# Fitting a nanobody loop to the strand and helices of a recombinase

This site on a recombinase from Xaviernesmea rhizosphaerae poses a mixed chemical problem. Leucines and isoleucines lie among charged aspartates and arginines, beside a strand with exposed backbone. A binder has to cover the greasy parts while offering partners to the polar ones, and our nanobody makes its approach mainly through its CDR3 loop.

Target sequence: MNRPVLFSPEAITDLSDFLDYLVPLAGEAIARRTVDRLINHCRESSLFPERGQAYDDIRPGLRIVGYRRRASIAFVVMTDRIMILRIFIGGRQIRLDGL

Starting nanobody: QVQLVESGGGLVQPGGSLRLSCAASGSTFRPSKRGWYRQAPGKQRELVAHITSDGSTKYADSVKGRFTISRDNAKNTVYLQMNSLKPEDTAVYYCNERHSKGIVPLRGDSSLLSSWGQGTQVTVSS

Predicted starting complex, target first:
Amino acid sequence: MNRPVLFSPEAITDLSDFLDYLVPLAGEAIARRTVDRLINHCRESSLFPERGQAYDDIRPGLRIVGYRRRASIAFVVMTDRIMILRIFIGGRQIRLDGL
Amino acid sequence: QVQLVESGGGLVQPGGSLRLSCAASGSTFRPSKRGWYRQAPGKQRELVAHITSDGSTKYADSVKGRFTISRDNAKNTVYLQMNSLKPEDTAVYYCNERHSKGIVPLRGDSSLLSSWGQGTQVTVSS
């Protein structure tokens, strides 16, 4: 079962906000490398959904998995795809409303 | 890959005007938001103005009534008209562009998220 991993518009916004926050602080090269690693981690983590916390009562197939205590990735496993819904960066509260 | 090039910065006396331009090249994606940020020495980078794809604009309170953001989609260019310039407007001005995307398969390529220009210096001084 090889499902494509896709990013929602909201997840793209989350990543763009993080990139644009990092560029003035760390410089463009470091910021982009950091965000590239996070993107790749989102893809890899979603391929092992059993490692995430299940929230099927909110949305069928919904999982949340942590990344280095720095981010939480909300994704949904569907029959034909995996969708990265949101990426909660840093100490932001995970917001389940609207997932 | 989108490249943003700012122009129009320089030295101007208080009360003067400048028009900044930001030309985008190399993009096949429609931007969702284009804008100007500025950073004075020792300060955090702050939003000056942005324009969304539907034409809606937003301005920092400190520049409302003095600055106008506009765009020319045919030239892939966004402008910042700066009037009634004050010494506190002195900063490096950066163009930023958010890339418009639907549902996409990202693969460690942050260049698909947003782009920044290299900056243009604006100095308001006697």

All structures here are computed rather than measured, so read every effect on binding as a prediction. Numbering runs sequentially along each chain, with no antibody scheme. Residues from 96 upward are the binder's, and lower numbers are the target's unless stated. Each step modifies the parent sequence, the best design up to that point.

## CDR3 along the helices and the strand

Step 1 changes Arg107 to Ser and Ser110 to Pro. Arg107 rests against the target's like-charged Arg43, while Ser110 touches Val35 and hydrogen-bonds to Arg32 and Asp36. By the model's reckoning, this variant is a much weaker binder. No reliable pose emerges. Proline has neither a hydroxyl nor a backbone NH, which may outweigh any relief from charge repulsion.

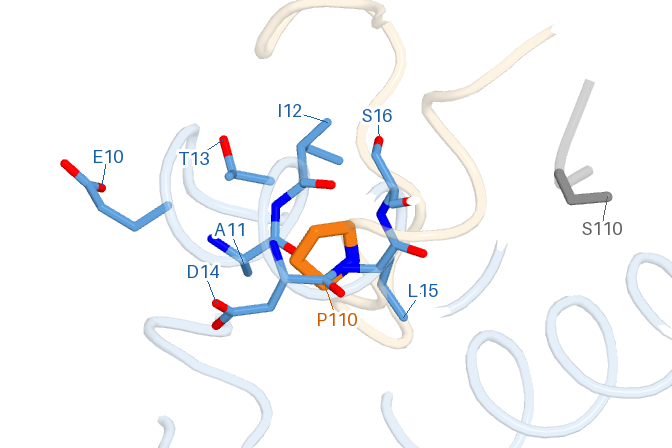
Ser110 to Pro, overlaid on the parent's pose near Ile12, Thr13 and Ser16, with the old side chain gray, the new one orange and target residues blue. These views use one predicted model apiece and draw its polar contacts as dashes; the discussion ignores those that don't recur across predictions.

Step 2 changes Ile103 to Asp and Leu113 to Pro. Ile103 contacts the target's Leu6 and Met83, and Leu113 covers Ile12, Leu15 and Ser16. Against the target, this form is predicted to perform far worse. Its placement is uncertain, and either lost hydrophobic side chain could be responsible.

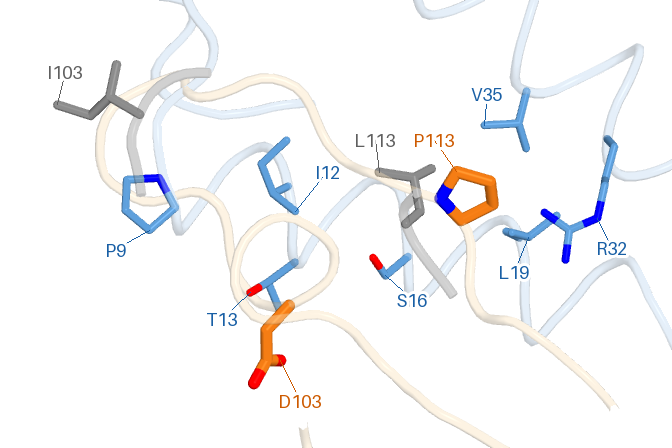
Ile103 to Asp and Leu113 to Pro, overlaid on the parent's pose near Pro9, Ile12 and Leu19.

Step 3 changes Ile103, beside Leu6 and Met83, to Tyr, and Ser111, which grazes Arg32, to Asn. The computed verdict is strongly unfavorable. With no dependable pose, crowding by these larger side chains is only a guess.

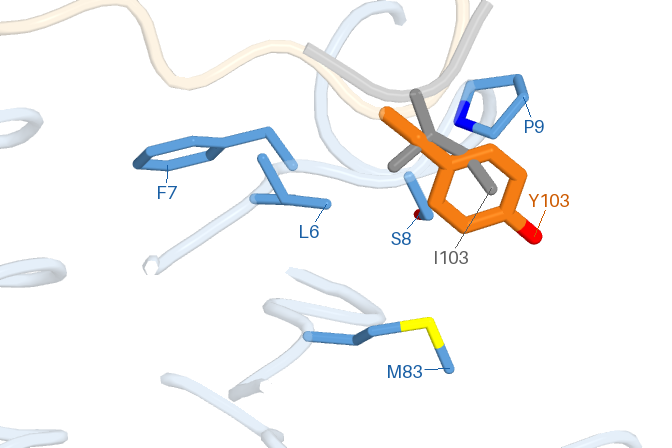
Ile103 to Tyr, with the target's Leu6, Phe7 and Met83.

Step 4 pairs Ile103 to Asp with Val104 to Ile. Val104 touches Ile12 and forms a backbone hydrogen bond with the strand's Phe7. In terms of predicted binding, this is neither a gain nor a loss, and the parent stays. Ile104 keeps those contacts, while Asp103 trades packing for its own backbone bond to Phe7. Aspartate is tolerated here, which casts suspicion on Pro113 in step 2.

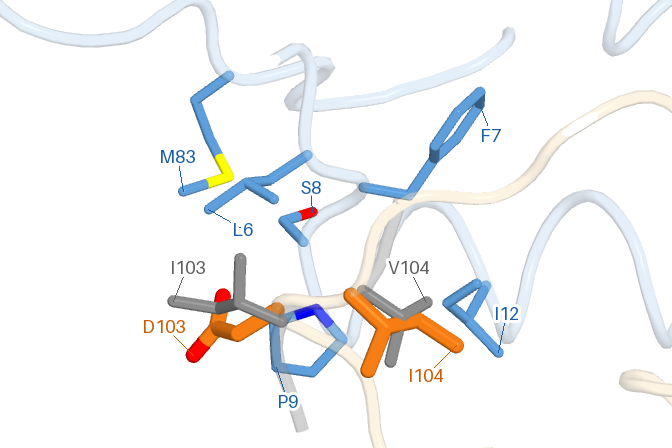
Ile103 to Asp and Val104 to Ile, with the target's Leu6, Phe7 and Ile12.

## The loop beside Phe7, Ile39 and Arg43

Step 5 changes Leu106 to Arg and Gly108 to Asn. Leu106 nestles among the target's Phe7, Ile12 and Ile39, with its backbone bonded to Arg43. Gly108's backbone bonds to Asn40. Our model suggests that the pair severely hinders recognition. Asn108 reaches Ile39, but Arg106 finds no lasting partner and Val104 loses its strand bond. A positive charge probably suits neither the greasy patch nor nearby Arg43.

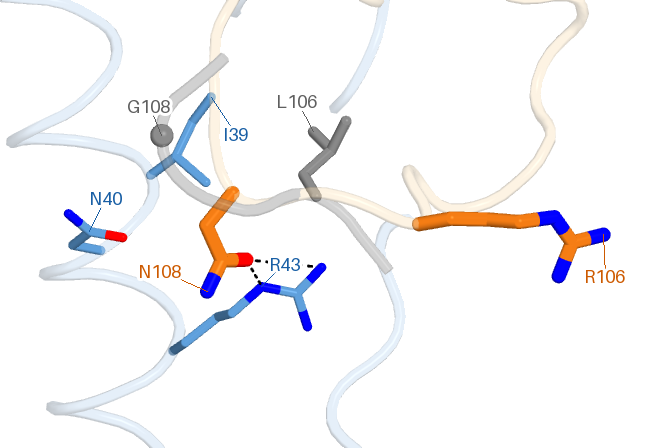
Leu106 to Arg and Gly108 to Asn, with the parent overlaid on the new pose near Ile39, Asn40 and Arg43.

Step 6 changes Gly102 to Val and Asp109 to Tyr. Gly102 only brushes Phe7 and Pro9, as Asp109 does Asp36 and Ile39. With both engineered in, the target is expected to find a far looser partner. The model cannot settle on a pose, and such faint original contacts do not explain why.

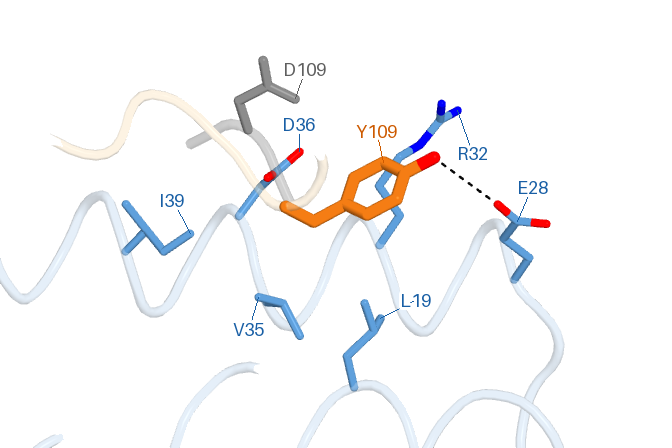
Asp109 to Tyr, with the target's Arg32, Asp36 and Ile39.

Step 7 changes Leu106, on the hydrophobic patch, to Gly, and Gly108, bonded to Asn40, to Ser. By the model's reckoning, this is a much weaker binder. Gly106 merely skims Arg43, Ser108 skims Ile39, and Val104's strand bond disappears. The leucine may help hold the neighboring backbone in place.

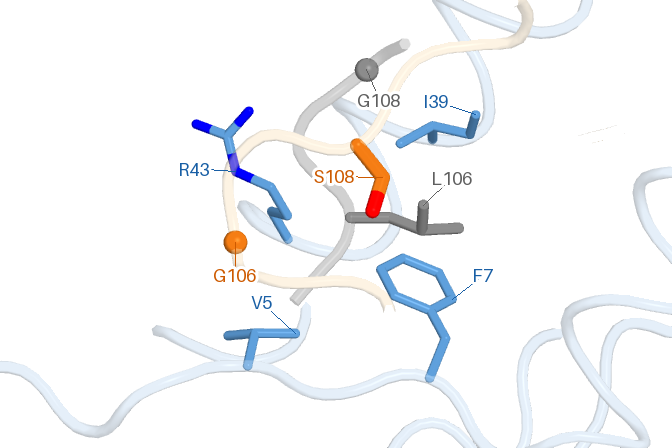
Leu106 to Gly and Gly108 to Ser, with the parent overlaid on the new pose near Phe7, Ile39 and Arg43.

Step 8 changes Pro105, which lies against Leu6, to Tyr, and Asp109, lightly touching Asp36 and Ile39, to Gly. This form is predicted to perform better, and it becomes the parent sequence. Tyr105 keeps the Leu6 contact and adds a backbone bond to Arg43. Ser110 gains a bond to Arg32, though Gly108 releases Asn40. Freeing the backbone from proline could help, as could removing a negative charge near Asp36, but their shares cannot be separated.

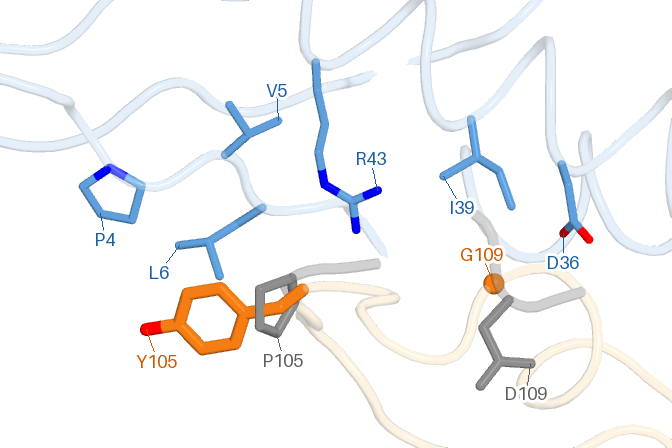
Pro105 to Tyr and Asp109 to Gly, with the target's Leu6, Asp36 and Arg43.

## The face around Pro9 and Ile12

Step 9 changes Gly102 to Pro and Leu106 to Thr. Gly102 now skirts Phe7, Ser8, Pro9 and Ile12, while Leu106 still occupies its patch. The computed verdict is strongly unfavorable. Pro102 hardly meets Phe7, Thr106 holds no stable contact, and Val104's strand bond breaks. Threonine may be too short and polar for the patch.

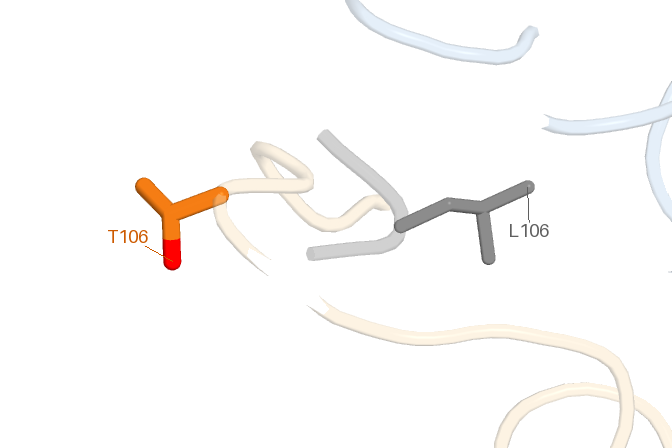
Leu106 to Thr, with the parent overlaid on the new pose and no target residue near enough to draw.

Step 10 changes that lightly engaged Gly102 to Arg, and Ile103, on Leu6 and Met83, to Asn. In terms of predicted binding, this is an improvement, and both changes pass into the parent sequence. Yet Arg102 has no persistent contact and Asn103 only grazes Ile12. Instead, Lys101 settles onto Pro9 and Ile12, Val104 moves from Ile12 to Leu6, and Leu113 leaves Ile12. The benefit seems indirect, perhaps arising from a reshaped loop.

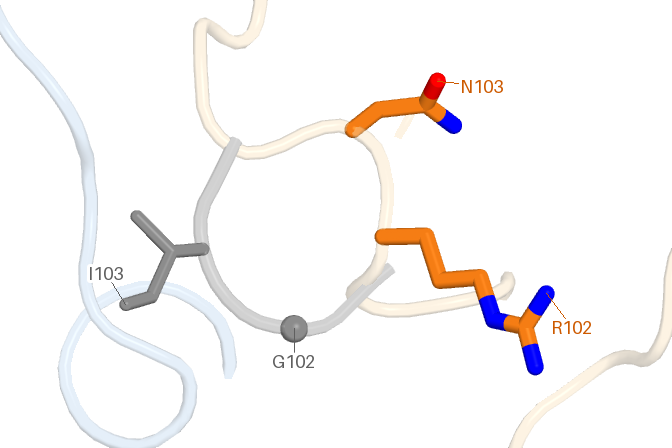
Gly102 to Arg and Ile103 to Asn, with the parent overlaid on the new pose and no target residue near enough to draw.

Step 11 changes Leu106, amid Phe7, Ile12 and Ile39, to Phe, and Ser115, just touching Arg32, to Asn. Our model suggests that this greatly hinders recognition. Phe106 keeps leucine's contacts and adds Leu15, while Asn115 stays peripheral. However, Lys101 lifts off Pro9 and Ile12, and Val104 off Leu6. The ring may win local packing at its neighbors' expense.

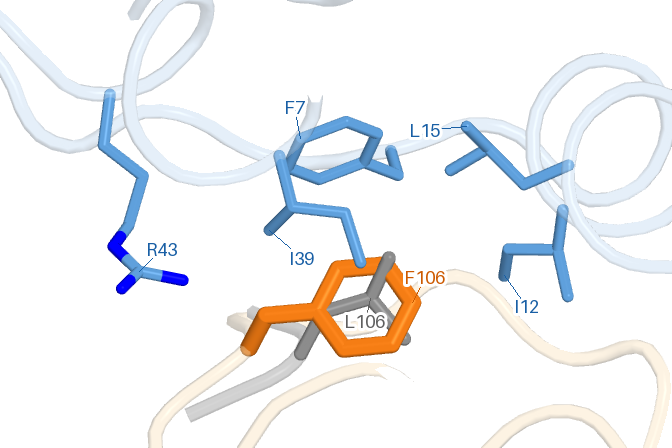
Leu106 to Phe, with the target's Phe7, Ile12, Leu15 and Ile39.

Step 12 changes Lys101 to Ser and Leu113 to Thr. Lys101 lies across Pro9 and Ile12 and hydrogen-bonds to Thr13, and Leu113 covers Leu15, Ser16 and Leu19. The target is expected to find this a far looser partner. No trustworthy pose forms, plausibly because shorter, polar replacements leave the helix's nonpolar face uncovered.

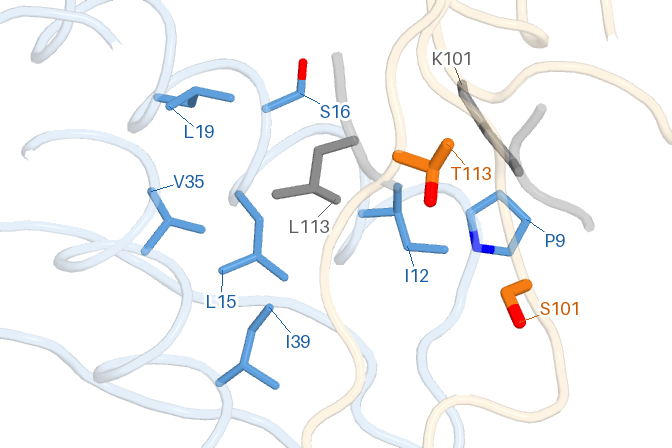
Lys101 to Ser and Leu113 to Thr, with the target's Pro9, Ile12, Leu15 and Leu19.

## The acidic helix and its hydrophobic neighbors

Step 13 changes Arg98 to Ser and Leu106 to Ser. Arg98 rests on Ser16 and forms salt bridges with Asp17 and Asp20, while Leu106 fills the patch by Phe7. By the model's reckoning, the variant is a much weaker binder. The pose shifts, Ser98 loses touch with the target, and Ser106 retains only the backbone bond to Arg43. Losing charge pairing and hydrophobic burial together probably explains the drop.

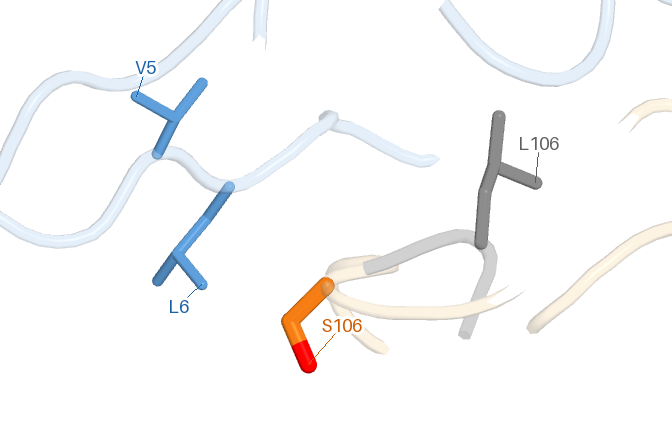
Leu106 to Ser, with the parent overlaid on the new pose near Val5 and Leu6.

Step 14 combines Leu106 to Ser, at the same patch, with Lys101 to Ile, beside Pro9, Ile12 and Thr13. This form is predicted to perform far worse. No convincing pose appears. Isoleucine's side chain cannot hydrogen-bond to Thr13, although Ser106 alone might account for the loss.

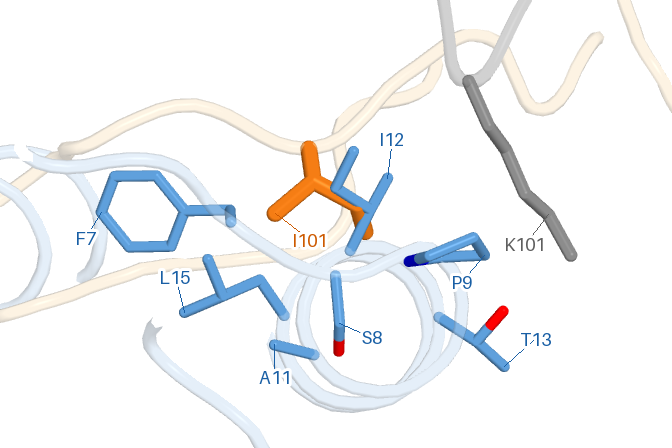
Lys101 to Ile, overlaid on the parent's pose near Pro9, Ile12 and Thr13.

Step 15 changes Tyr105, which contacts Leu6 and Arg43, to Ile, and Ser114, which hydrogen-bonds to Asp20 and Arg32, to Asn. The computed verdict is strongly unfavorable. Both positions keep their partners, and Asn114 adds Ser16 and Leu19. Elsewhere, Asn103 reaches Met83, but Lys101 lets go of Pro9 and Thr13, and Val104 of Leu6. As in step 11, local gains may disturb the rest of the loop.

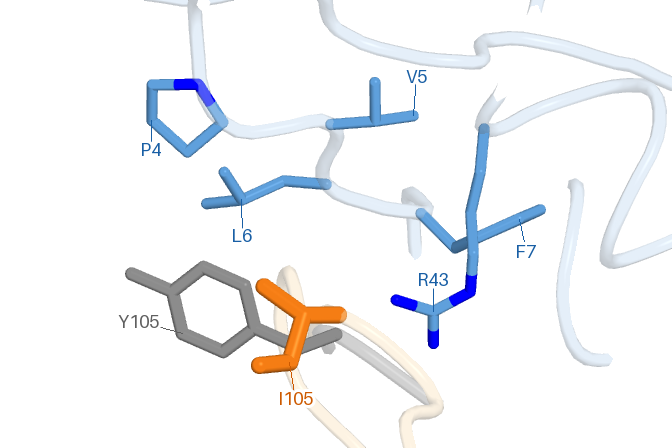
Tyr105 to Ile, with the target's Leu6, Phe7 and Arg43.

Step 16 changes Arg98, the partner of Asp17 and Asp20, to Trp, and Ser110, bonded to Arg32 and Asp36, to Asp. In terms of predicted binding, this is a long step backward. The pose is unresolved. Tryptophan cannot form salt bridges, and Asp110 would likely be repelled by Asp36.

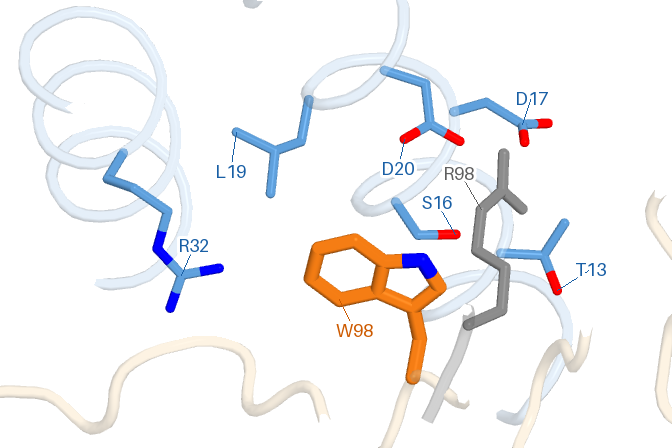
Arg98 to Trp, with the target's Ser16, Asp17 and Asp20.

Step 17 changes Ser111, at the fringe of Arg32, to Gly, and Ser114, bonded to Asp20 and Arg32, to Phe. Our model suggests that the pair sharply hinders recognition. It yields no credible placement. A bulky ring with no hydroxyl for Asp20 is a plausible cause, though glycine may also loosen the loop.

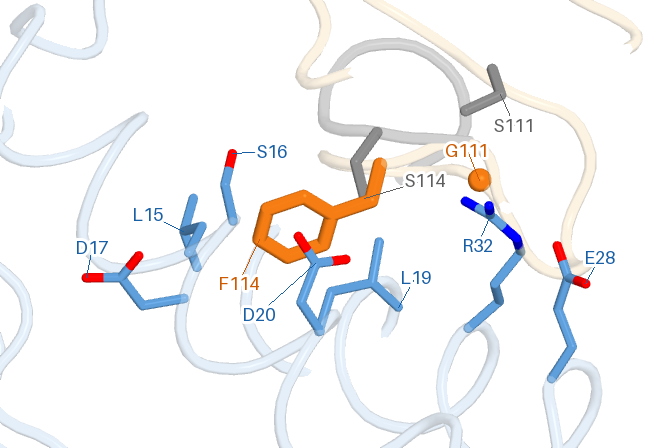
Ser111 to Gly and Ser114 to Phe, overlaid on the parent's pose near Leu19, Asp20 and Arg32.

Step 18 changes Tyr105, on Leu6, to Leu, and Leu106, on Phe7, Ile12 and Ile39, to Ile. The target is expected to find this a far looser partner. The positions roughly swap roles, with Leu105 on Phe7 and Ile39 and Ile106 on Leu6, and Val104 loses its bond to Phe7. Even these modest changes appear to slide the loop out of register.

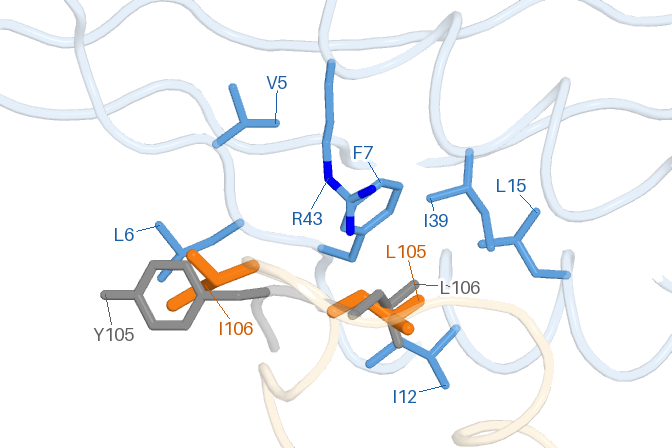
Tyr105 to Leu and Leu106 to Ile, with the target's Leu6, Phe7 and Ile39.

## The whole interface

The best design is the one from step 10, carrying Gly102 to Arg, Ile103 to Asn, Pro105 to Tyr and Asp109 to Gly. Its modeled interface is confident, and it is predicted to bind far better than the starting nanobody.

Final sequence: QVQLVESGGGLVQPGGSLRLSCAASGSTFRPSKRGWYRQAPGKQRELVAHITSDGSTKYADSVKGRFTISRDNAKNTVYLQMNSLKPEDTAVYYCNERHSKRNVYLRGGSSLLSSWGQGTQVTVSS

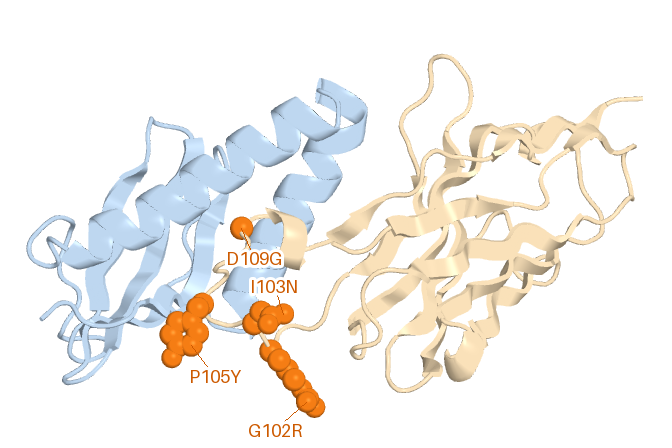
The final complex, with the target pale blue, the binder pale orange and side chains that differ from the start as orange spheres.

Because changes always come in pairs, preferences at single positions remain inferences. The predictions favor leucine at 106 on the target's Phe7, Ile12 and Ile39, and leucine at 113 on Leu15 and Leu19. Along the strand, they favor Tyr105 against Leu6 and a branched hydrophobic residue at 104 whose backbone bonds to Phe7.

Around that core, they favor Arg98 facing Asp17 and Asp20, Lys101 spanning Pro9 to Thr13, and small hydroxyl side chains at 110 and 114 for Asp36, Arg32 and Asp20. The binder's framework adds Trp116 on Asp20 and Val23, and its Arg45 rests on Pro24. Positions 102, 103 and 109 have room for change, though not for every residue.

The models argue against replacing Leu106, removing Arg98's charge, putting proline at 110 or 113, and adding local contacts at the cost of the strand bond or Lys101's hold on the helix.